Designing a minibinder against a bacterial lineage-specific thermal regulator protein

A tyrosine on one helix of the lineage-specific thermal regulator protein sits amid the site studied here, where helices meet strands and loops. The binder is an 86-residue miniprotein. Every structure and outcome below reflects how a computation sees the interface, and none comes from a laboratory measurement.

Target sequence: MATENLEKEMNRGFLQLVILIVLETPMYGYMMMKNMQEKGAVIEESTLYPLMRRLESQGLLTSRWDTSENKARKYYQITEEGKVVRDKLADIVRKQFMLVEKLKGGDIK

Starting binder: SRPRKVFSEAQKERIKVLAKRLLERLKEKGYIDEDELKAVIRGADGLVDDGLANDVLDFIQEFTGLSEEFLKKVDPAYSEIEAIVQ

In silico complex, binder last:
Amino acid sequence: MATENLEKEMNRGFLQLVILIVLETPMYGYMMMKNMQEKGAVIEESTLYPLMRRLESQGLLTSRWDTSENKARKYYQITEEGKVVRDKLADIVRKQFMLVEKLKGGDIK
Amino acid sequence: SRPRKVFSEAQKERIKVLAKRLLERLKEKGYIDEDELKAVIRGADGLVDDGLANDVLDFIQEFTGLSEEFLKKVDPAYSEIEAIVQ
């Protein structure tokens, strides 16, 4: 219980990076969830949705309607600005990992 | 900026019931499968519990990928939720 709450707090920024990585390929929300589950990620739908809206409002995601099926579906995809941000966030995650390892023992193996 | 609407517990439960009805109708008509039904219900319930009931209809559209126009035709529950959250 306490660990789950702390994990959610830690993961908010990380999950935004994950979304930007996954949405290099256009997907609608459920499709994205299935893709992440196949790769072993676990995320609650109610957590994912606000992050997607935030990223779109910041111009890092875009959306379009696709009518190639018998019904219209809304797909999300990373923007060019989003790719710049994605790459910066990936570097931040890498640096954070290295900091944790340094503090634990001072040496990287 | 306009404050977000606050809902009573009765309104929250009504929104959850209506969202489930809409989504069950989508599954019944073959537009989503059982796994998607469960996922979208969980998401809608979670949004309501987190104080984001205003966002339930947009969430349903965006997560299933189905348009407002389409969802309104599937079941009256869409418009009933809309009336509560407006």

That tyrosine is the target's Tyr49, initially touched by binder Leu47, Asp55, Phe59 and Glu62. Beside them, binder Phe63 lies against target Gly29, Tyr30, Met33, Glu45 and Leu48. Each variant makes one or more swaps in the current lead, the best binder so far, and is compared with it.

1. What is the predicted binding consequence of L66Y/K73E? Result: Improvement. In a binder loop, Leu66 only grazes the target, whereas Tyr66 rests against target Lys71 and Arg73 and hydrogen-bonds to the latter. Binder Phe70 also reaches Lys71, while binder position 73 makes no lasting contact. The tyrosine's ring and hydroxyl plausibly help, though neither swap is tested alone. Both carry forward.

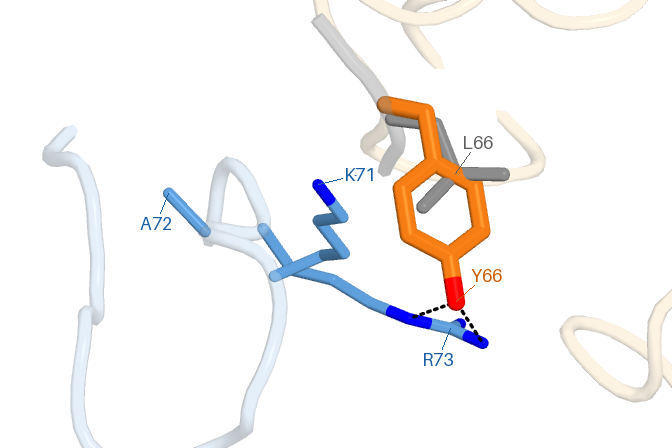
L66Y near target Lys71, Ala72 and Arg73, with the old side chain gray, the new one orange and target residues blue. Dashes in these pictures mark polar contacts in a single prediction; some don't hold up in repeat predictions, and the text doesn't count them.

2. What happens to predicted affinity when R42H is introduced? Result: It holds about steady. In binder helix 2, arginine's salt bridge to target Glu45 gives way to a histidine hydrogen bond, and binder Glu62 loses its salt bridge to target Arg53. A polar partner for Glu45 may suffice. Arg42 stays.

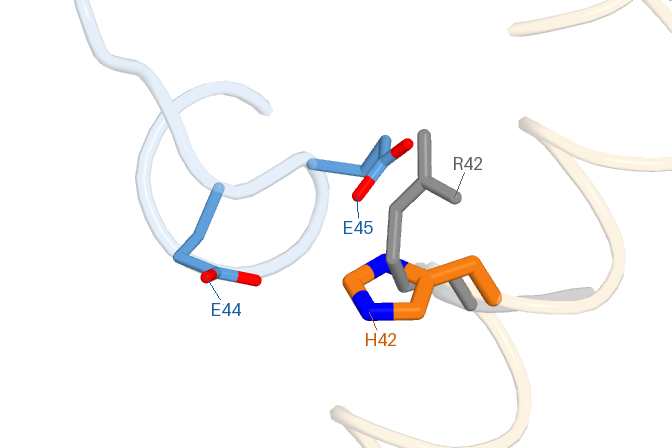
R42H beside target Glu44 and Glu45.

3. Is G65K predicted to improve on the current lead? Result: No, it is a step backward. The binder's loop residue Gly65 makes a backbone hydrogen bond with target Lys74. Lys65 holds no lasting contact, and the binder docks differently. This close backbone approach may need glycine's small size or flexibility, and Gly65 is kept.

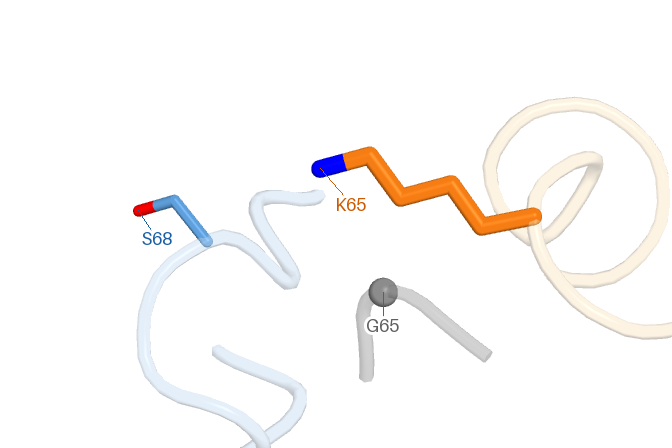
G65K near target Ser68, with the old binder laid onto the new pose.

4. Would L47Y be a predicted gain or loss for binding? Result: Neither one. Leu47, in binder helix 2, touches target Ser46 and Tyr49. Tyrosine adds a hydrogen bond to Ser46's backbone but leaves Tyr49, as does binder Asp55. The changes may roughly cancel, and Leu47 remains.

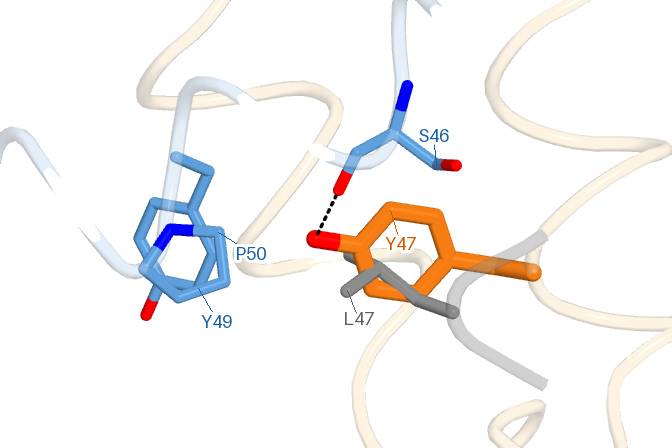
L47Y with target Ser46, Tyr49 and Pro50.

5. Does the E36Q variant lose predicted affinity? Result: No, it gains a great deal. This position in binder helix 2 still leans on target Tyr30 but gives up a salt bridge to target Arg73. Elsewhere, binder Leu47 and Leu52 reach target Pro50, and binder Glu62 hydrogen-bonds to Tyr49, while some other contacts lapse. A neutral amide may be easier to shield from water beside Tyr30's ring, although the contacts do not clearly explain so large a gain. Gln36 joins the lead.

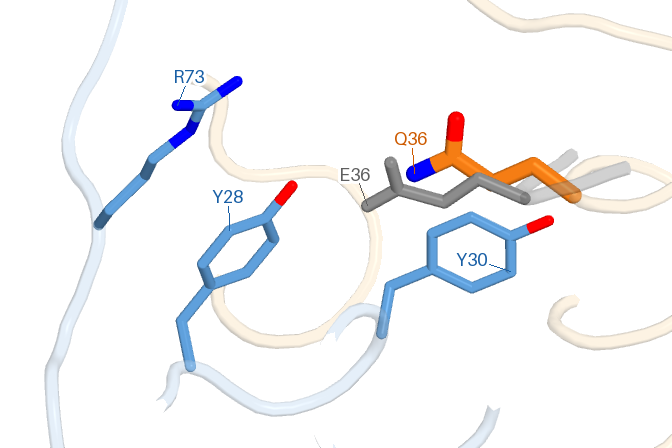
E36Q among target Tyr28, Tyr30 and Arg73.

6. True or false: D45V is predicted to cost the binder some binding. Result: True, and the loss is large. Neither aspartate nor valine at this position in binder helix 2 holds on to the target, so contacts offer no explanation. Valine's poor fit to helices could unsettle the binder itself. Asp45 stays.

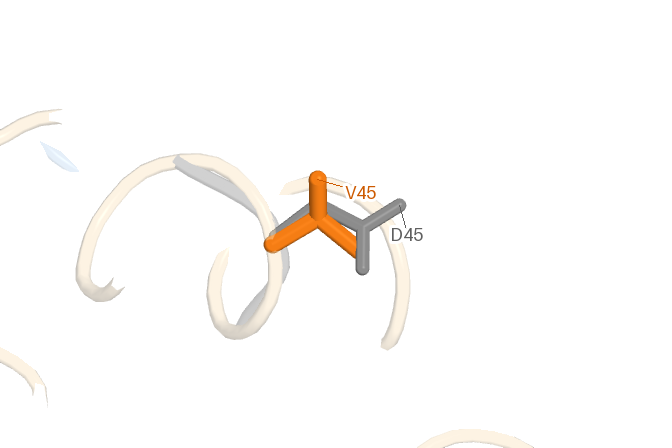
D45V, with no target residue close enough to be drawn.

7. Which word describes the predicted effect of D33S/G46K/E62M on binding? Result: Improvement. In binder helix 3, Met62 gives up glutamate's hydrogen bonds to target Tyr49 and Tyr76 but lies against both rings, reaches Met52 and Arg53, and makes a backbone bond with Gly29. A flexible, nonpolar chain seems suited to this largely hydrophobic patch. Binder Lys46 now rests on target Ser46, while binder Ser33, in a loop, lacks aspartate's faint touch on target Tyr30. The credit cannot be divided, and all three swaps carry forward.

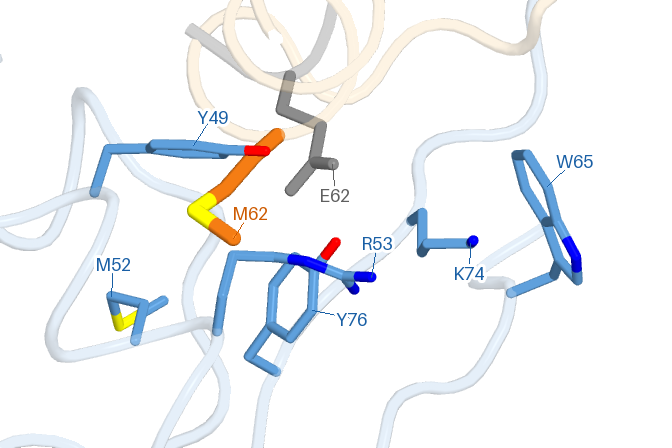
E62M among target Tyr49, Met52, Arg53, Trp65, Lys74 and Tyr76.

8. How does predicted affinity respond to S79D? Result: It stays about level. This position in binder helix 5 sits away from the target with either side chain, which probably explains why the added charge matters little. The swap is not adopted.

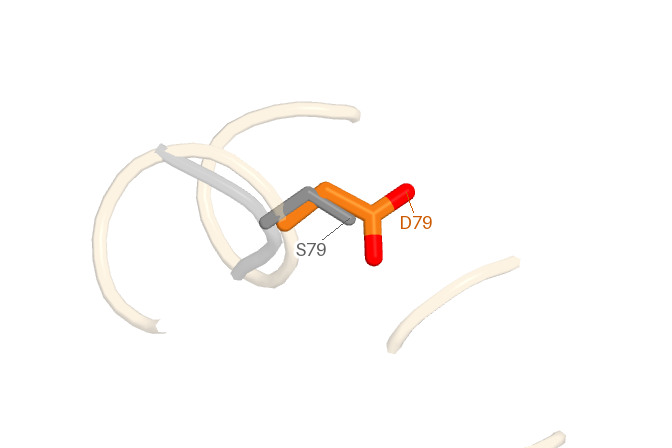
S79D, with no target residue near enough to be shown.

9. Is D58E/F63E/Y66L expected to be an improvement on the current lead? Result: No, it is a long step backward. In binder helix 3, Glu58 preserves aspartate's bonds to target Tyr49 and Arg53. Binder Glu63, however, loses phenylalanine's contacts with target Met33, Leu48 and Tyr49, and places a negative charge beside target Glu45. Binder Leu66 cannot make tyrosine's hydrogen bond to target Arg73. Position 63 is a likely but unproven cause, and all three swaps are dropped.

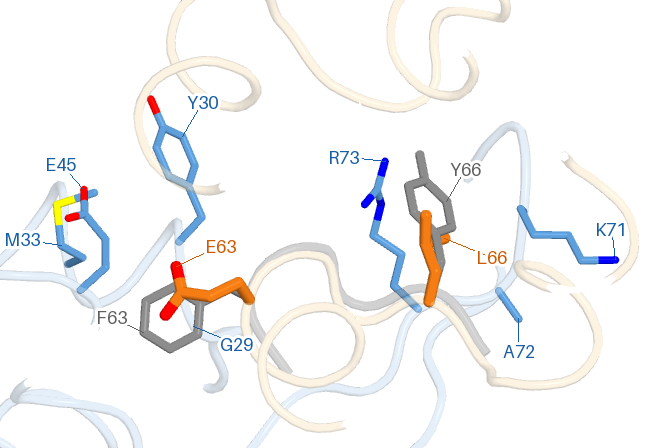
F63E and Y66L near target Gly29, Tyr30, Met33, Glu45 and Lys71 to Arg73.

10. Would Q36V/D58R/M62Q be a gain or a loss for modelled binding? Result: A large loss. The binder cannot be placed with any certainty, so its new contacts are unknown. The swaps replace the partner of target Tyr30 at binder position 36, put a positive charge where Asp58 paired with target Arg53, and make Met62 polar. Any of these could hurt, and none is kept.

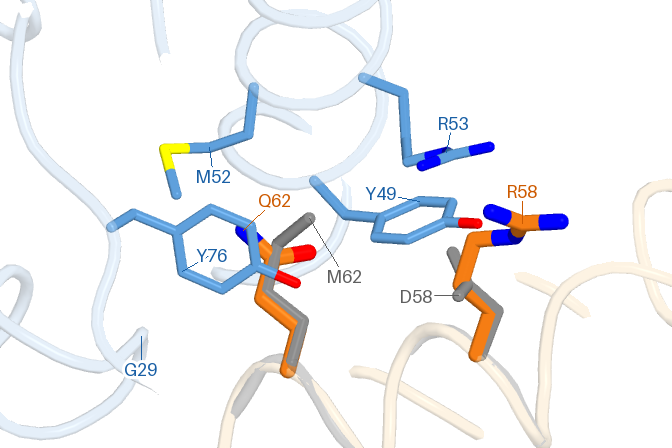
M62Q and D58R laid onto the earlier design's pose, near target Gly29, Tyr49, Met52, Arg53 and Tyr76.

11. Is the L47F variant predicted to lose affinity? Result: Yes, a great deal. Binder Phe47 still touches target Ser46 and Tyr49, but binder Lys46 leaves Ser46, Phe63 leaves Tyr49, and Asp50 comes near the like-charged target Glu44. The ring may shift its neighbors, yet bulk alone is a doubtful explanation, since tyrosine was tolerated in an earlier lead. Leu47 stays.

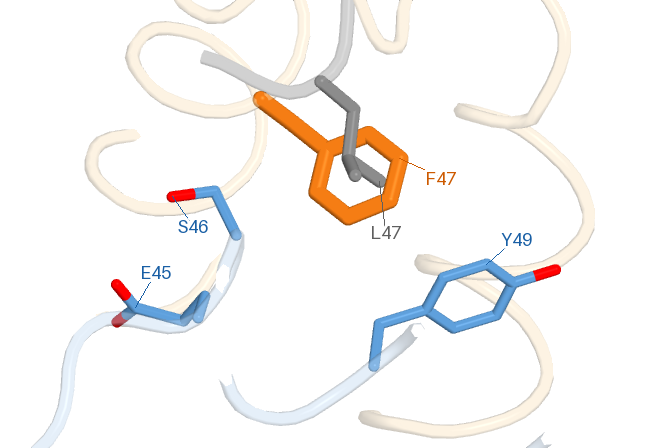
L47F with target Glu45, Ser46 and Tyr49.

12. True or false: L52F/F63V would weaken predicted binding. Result: True, by a wide margin. Binder Val63 keeps its backbone bond to target Tyr30 but no longer reaches Met33, Leu48 or Tyr49, suggesting it is too short for this hollow. Position 52, in binder helix 3, has no lasting target contact before or after, though an indirect effect is possible. Both swaps are set aside.

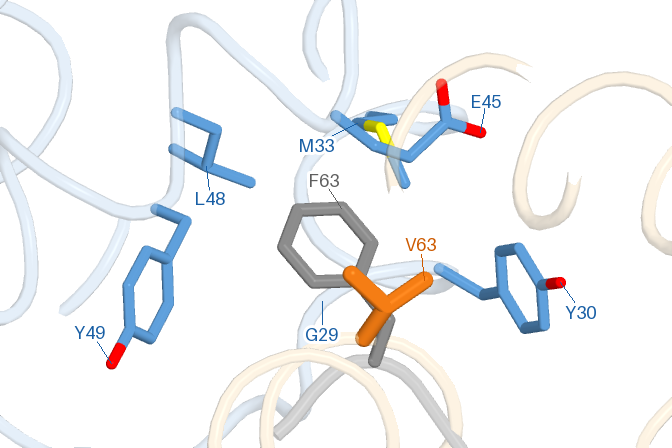
F63V facing target Gly29, Tyr30, Met33, Glu45, Leu48 and Tyr49.

13. What does F59L do to predicted binding? Result: Decline. Phe59, in binder helix 3, spans target Glu45 and Tyr49, while leucine touches only Tyr49. The broader ring appears to cover this helix face better, and it is retained.

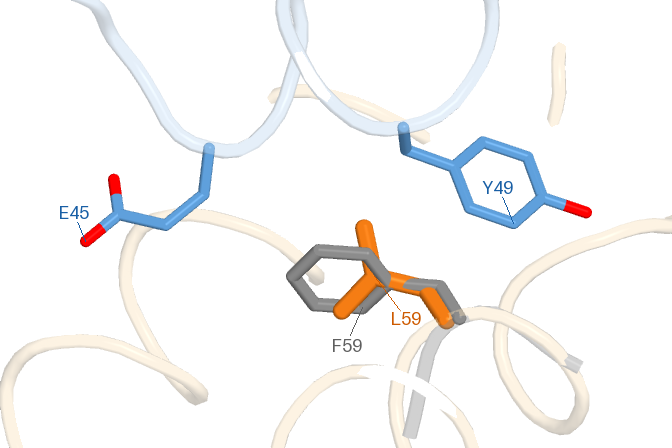
F59L beside target Glu45 and Tyr49.

14. What happens to computed affinity with R42F/F63V? Result: It falls sharply. Binder Phe42 cannot form arginine's salt bridge to target Glu45 and only brushes Glu44. Binder Val63 again misses target Met33, Leu48 and Tyr49. Two large losses sharing F63V cast suspicion on that swap without isolating it. The lead is unchanged.

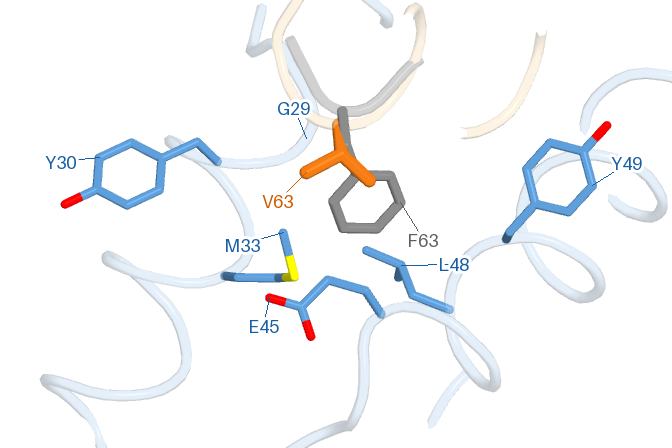
F63V near target Gly29, Tyr30, Met33, Glu45, Leu48 and Tyr49.

15. Is G43N/D58W predicted to do better than the current lead? Result: No, it does far worse. Binder Trp58 lies against target Tyr49 and Arg53 but lacks aspartate's hydrogen bond and salt bridge to them. In binder helix 2, Asn43 presses on target Glu45, which glycine only skimmed, and binder Phe59 loses that contact. Lost polar pairing or crowding could be responsible. Neither swap is kept.

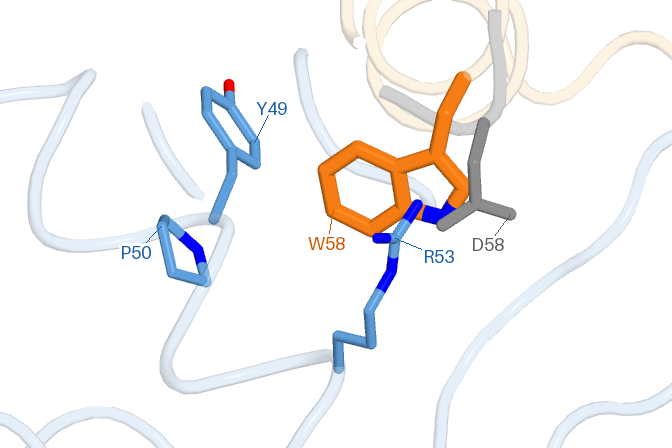
D58W with target Tyr49, Pro50 and Arg53.

16. Would D35E/G65E be an expected gain or loss for binding? Result: A heavy loss. Glu35, in binder helix 2, gains a salt bridge to target Lys34. Binder Glu65 gains one to target Arg73, plus contacts around Tyr28 and Tyr30, but glycine's backbone bond to Lys74 disappears, as does binder Met62's to Gly29. As with G65K, disturbing this backbone fit may be the cost, though D35E could contribute. Both are dropped.

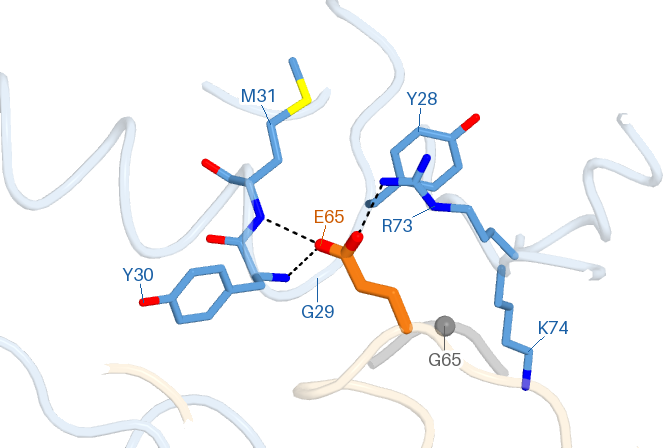
G65E among target Tyr28 to Met31, Arg73 and Lys74.

17. Does D50G/F63Y/Y66W lose predicted affinity? Result: Yes, affinity is lost. Binder Tyr63 stays near target Gly29, Tyr30 and Glu45 but leaves Met33, Leu48 and Tyr49, perhaps because its hydroxyl suits the nonpolar hollow poorly. Binder Trp66 still rests on target Lys71 and Arg73, without the hydrogen bond. Gly50 loses a faint contact with target Ser46 and may loosen binder helix 2. The effects are not separated, and none of the swaps is adopted.

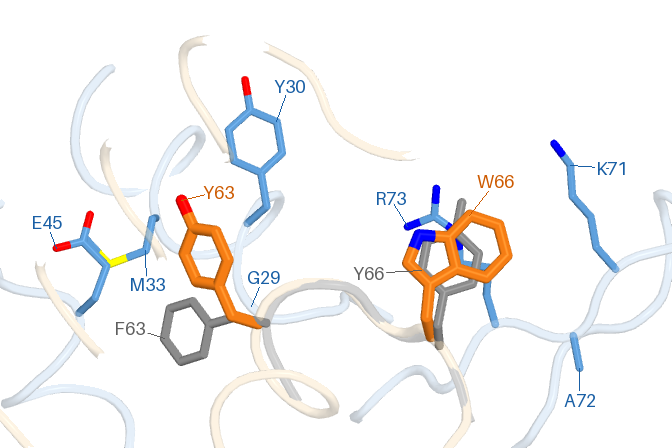
F63Y and Y66W near target Gly29, Tyr30, Met33, Glu45 and Lys71 to Arg73.

The best design overall is variant 7, carrying D33S/E36Q/G46K/E62M/L66Y/K73E. It is predicted to bind far better than the starting design, with a confidently modelled interface.

Final binder: SRPRKVFSEAQKERIKVLAKRLLERLKEKGYISEDQLKAVIRGADKLVDDGLANDVLDFIQMFTGYSEEFLKEVDPAYSEIEAIVQ

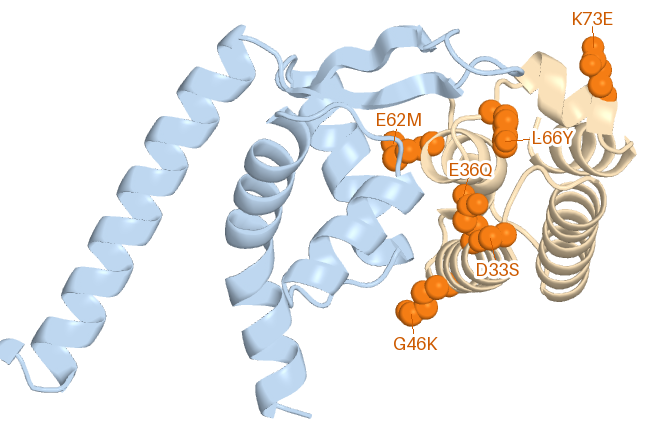
The final complex, with the target pale blue, the binder pale orange and side chains that differ from the start as orange spheres.

What does this target want from a binder? The predictions favor a nonpolar center on binder helix 3: Phe59 across target Glu45 and Tyr49, Met62 against Tyr49, Met52 and Tyr76, and Phe63 reaching Met33 and Leu48. Around it, they favor binder Asp58 pairing with target Tyr49 and Arg53, neutral Gln36 beside Tyr30, Leu47 against Ser46 and Tyr49, and a polar partner for Glu45 at position 42. In the binder's loop, they favor Gly65 for its backbone bond to target Lys74, and Tyr66 against Lys71 and Arg73. The support for positions 58, 62, 63 and 66 comes only from combined swaps.

The predictions argue against shrinking either phenylalanine, making position 63 polar, giving position 65 a long charged side chain, or placing phenylalanine at 47 or valine at 45. They also suggest that an added salt bridge is no guarantee of a gain, and that a binder residue can matter without touching the target.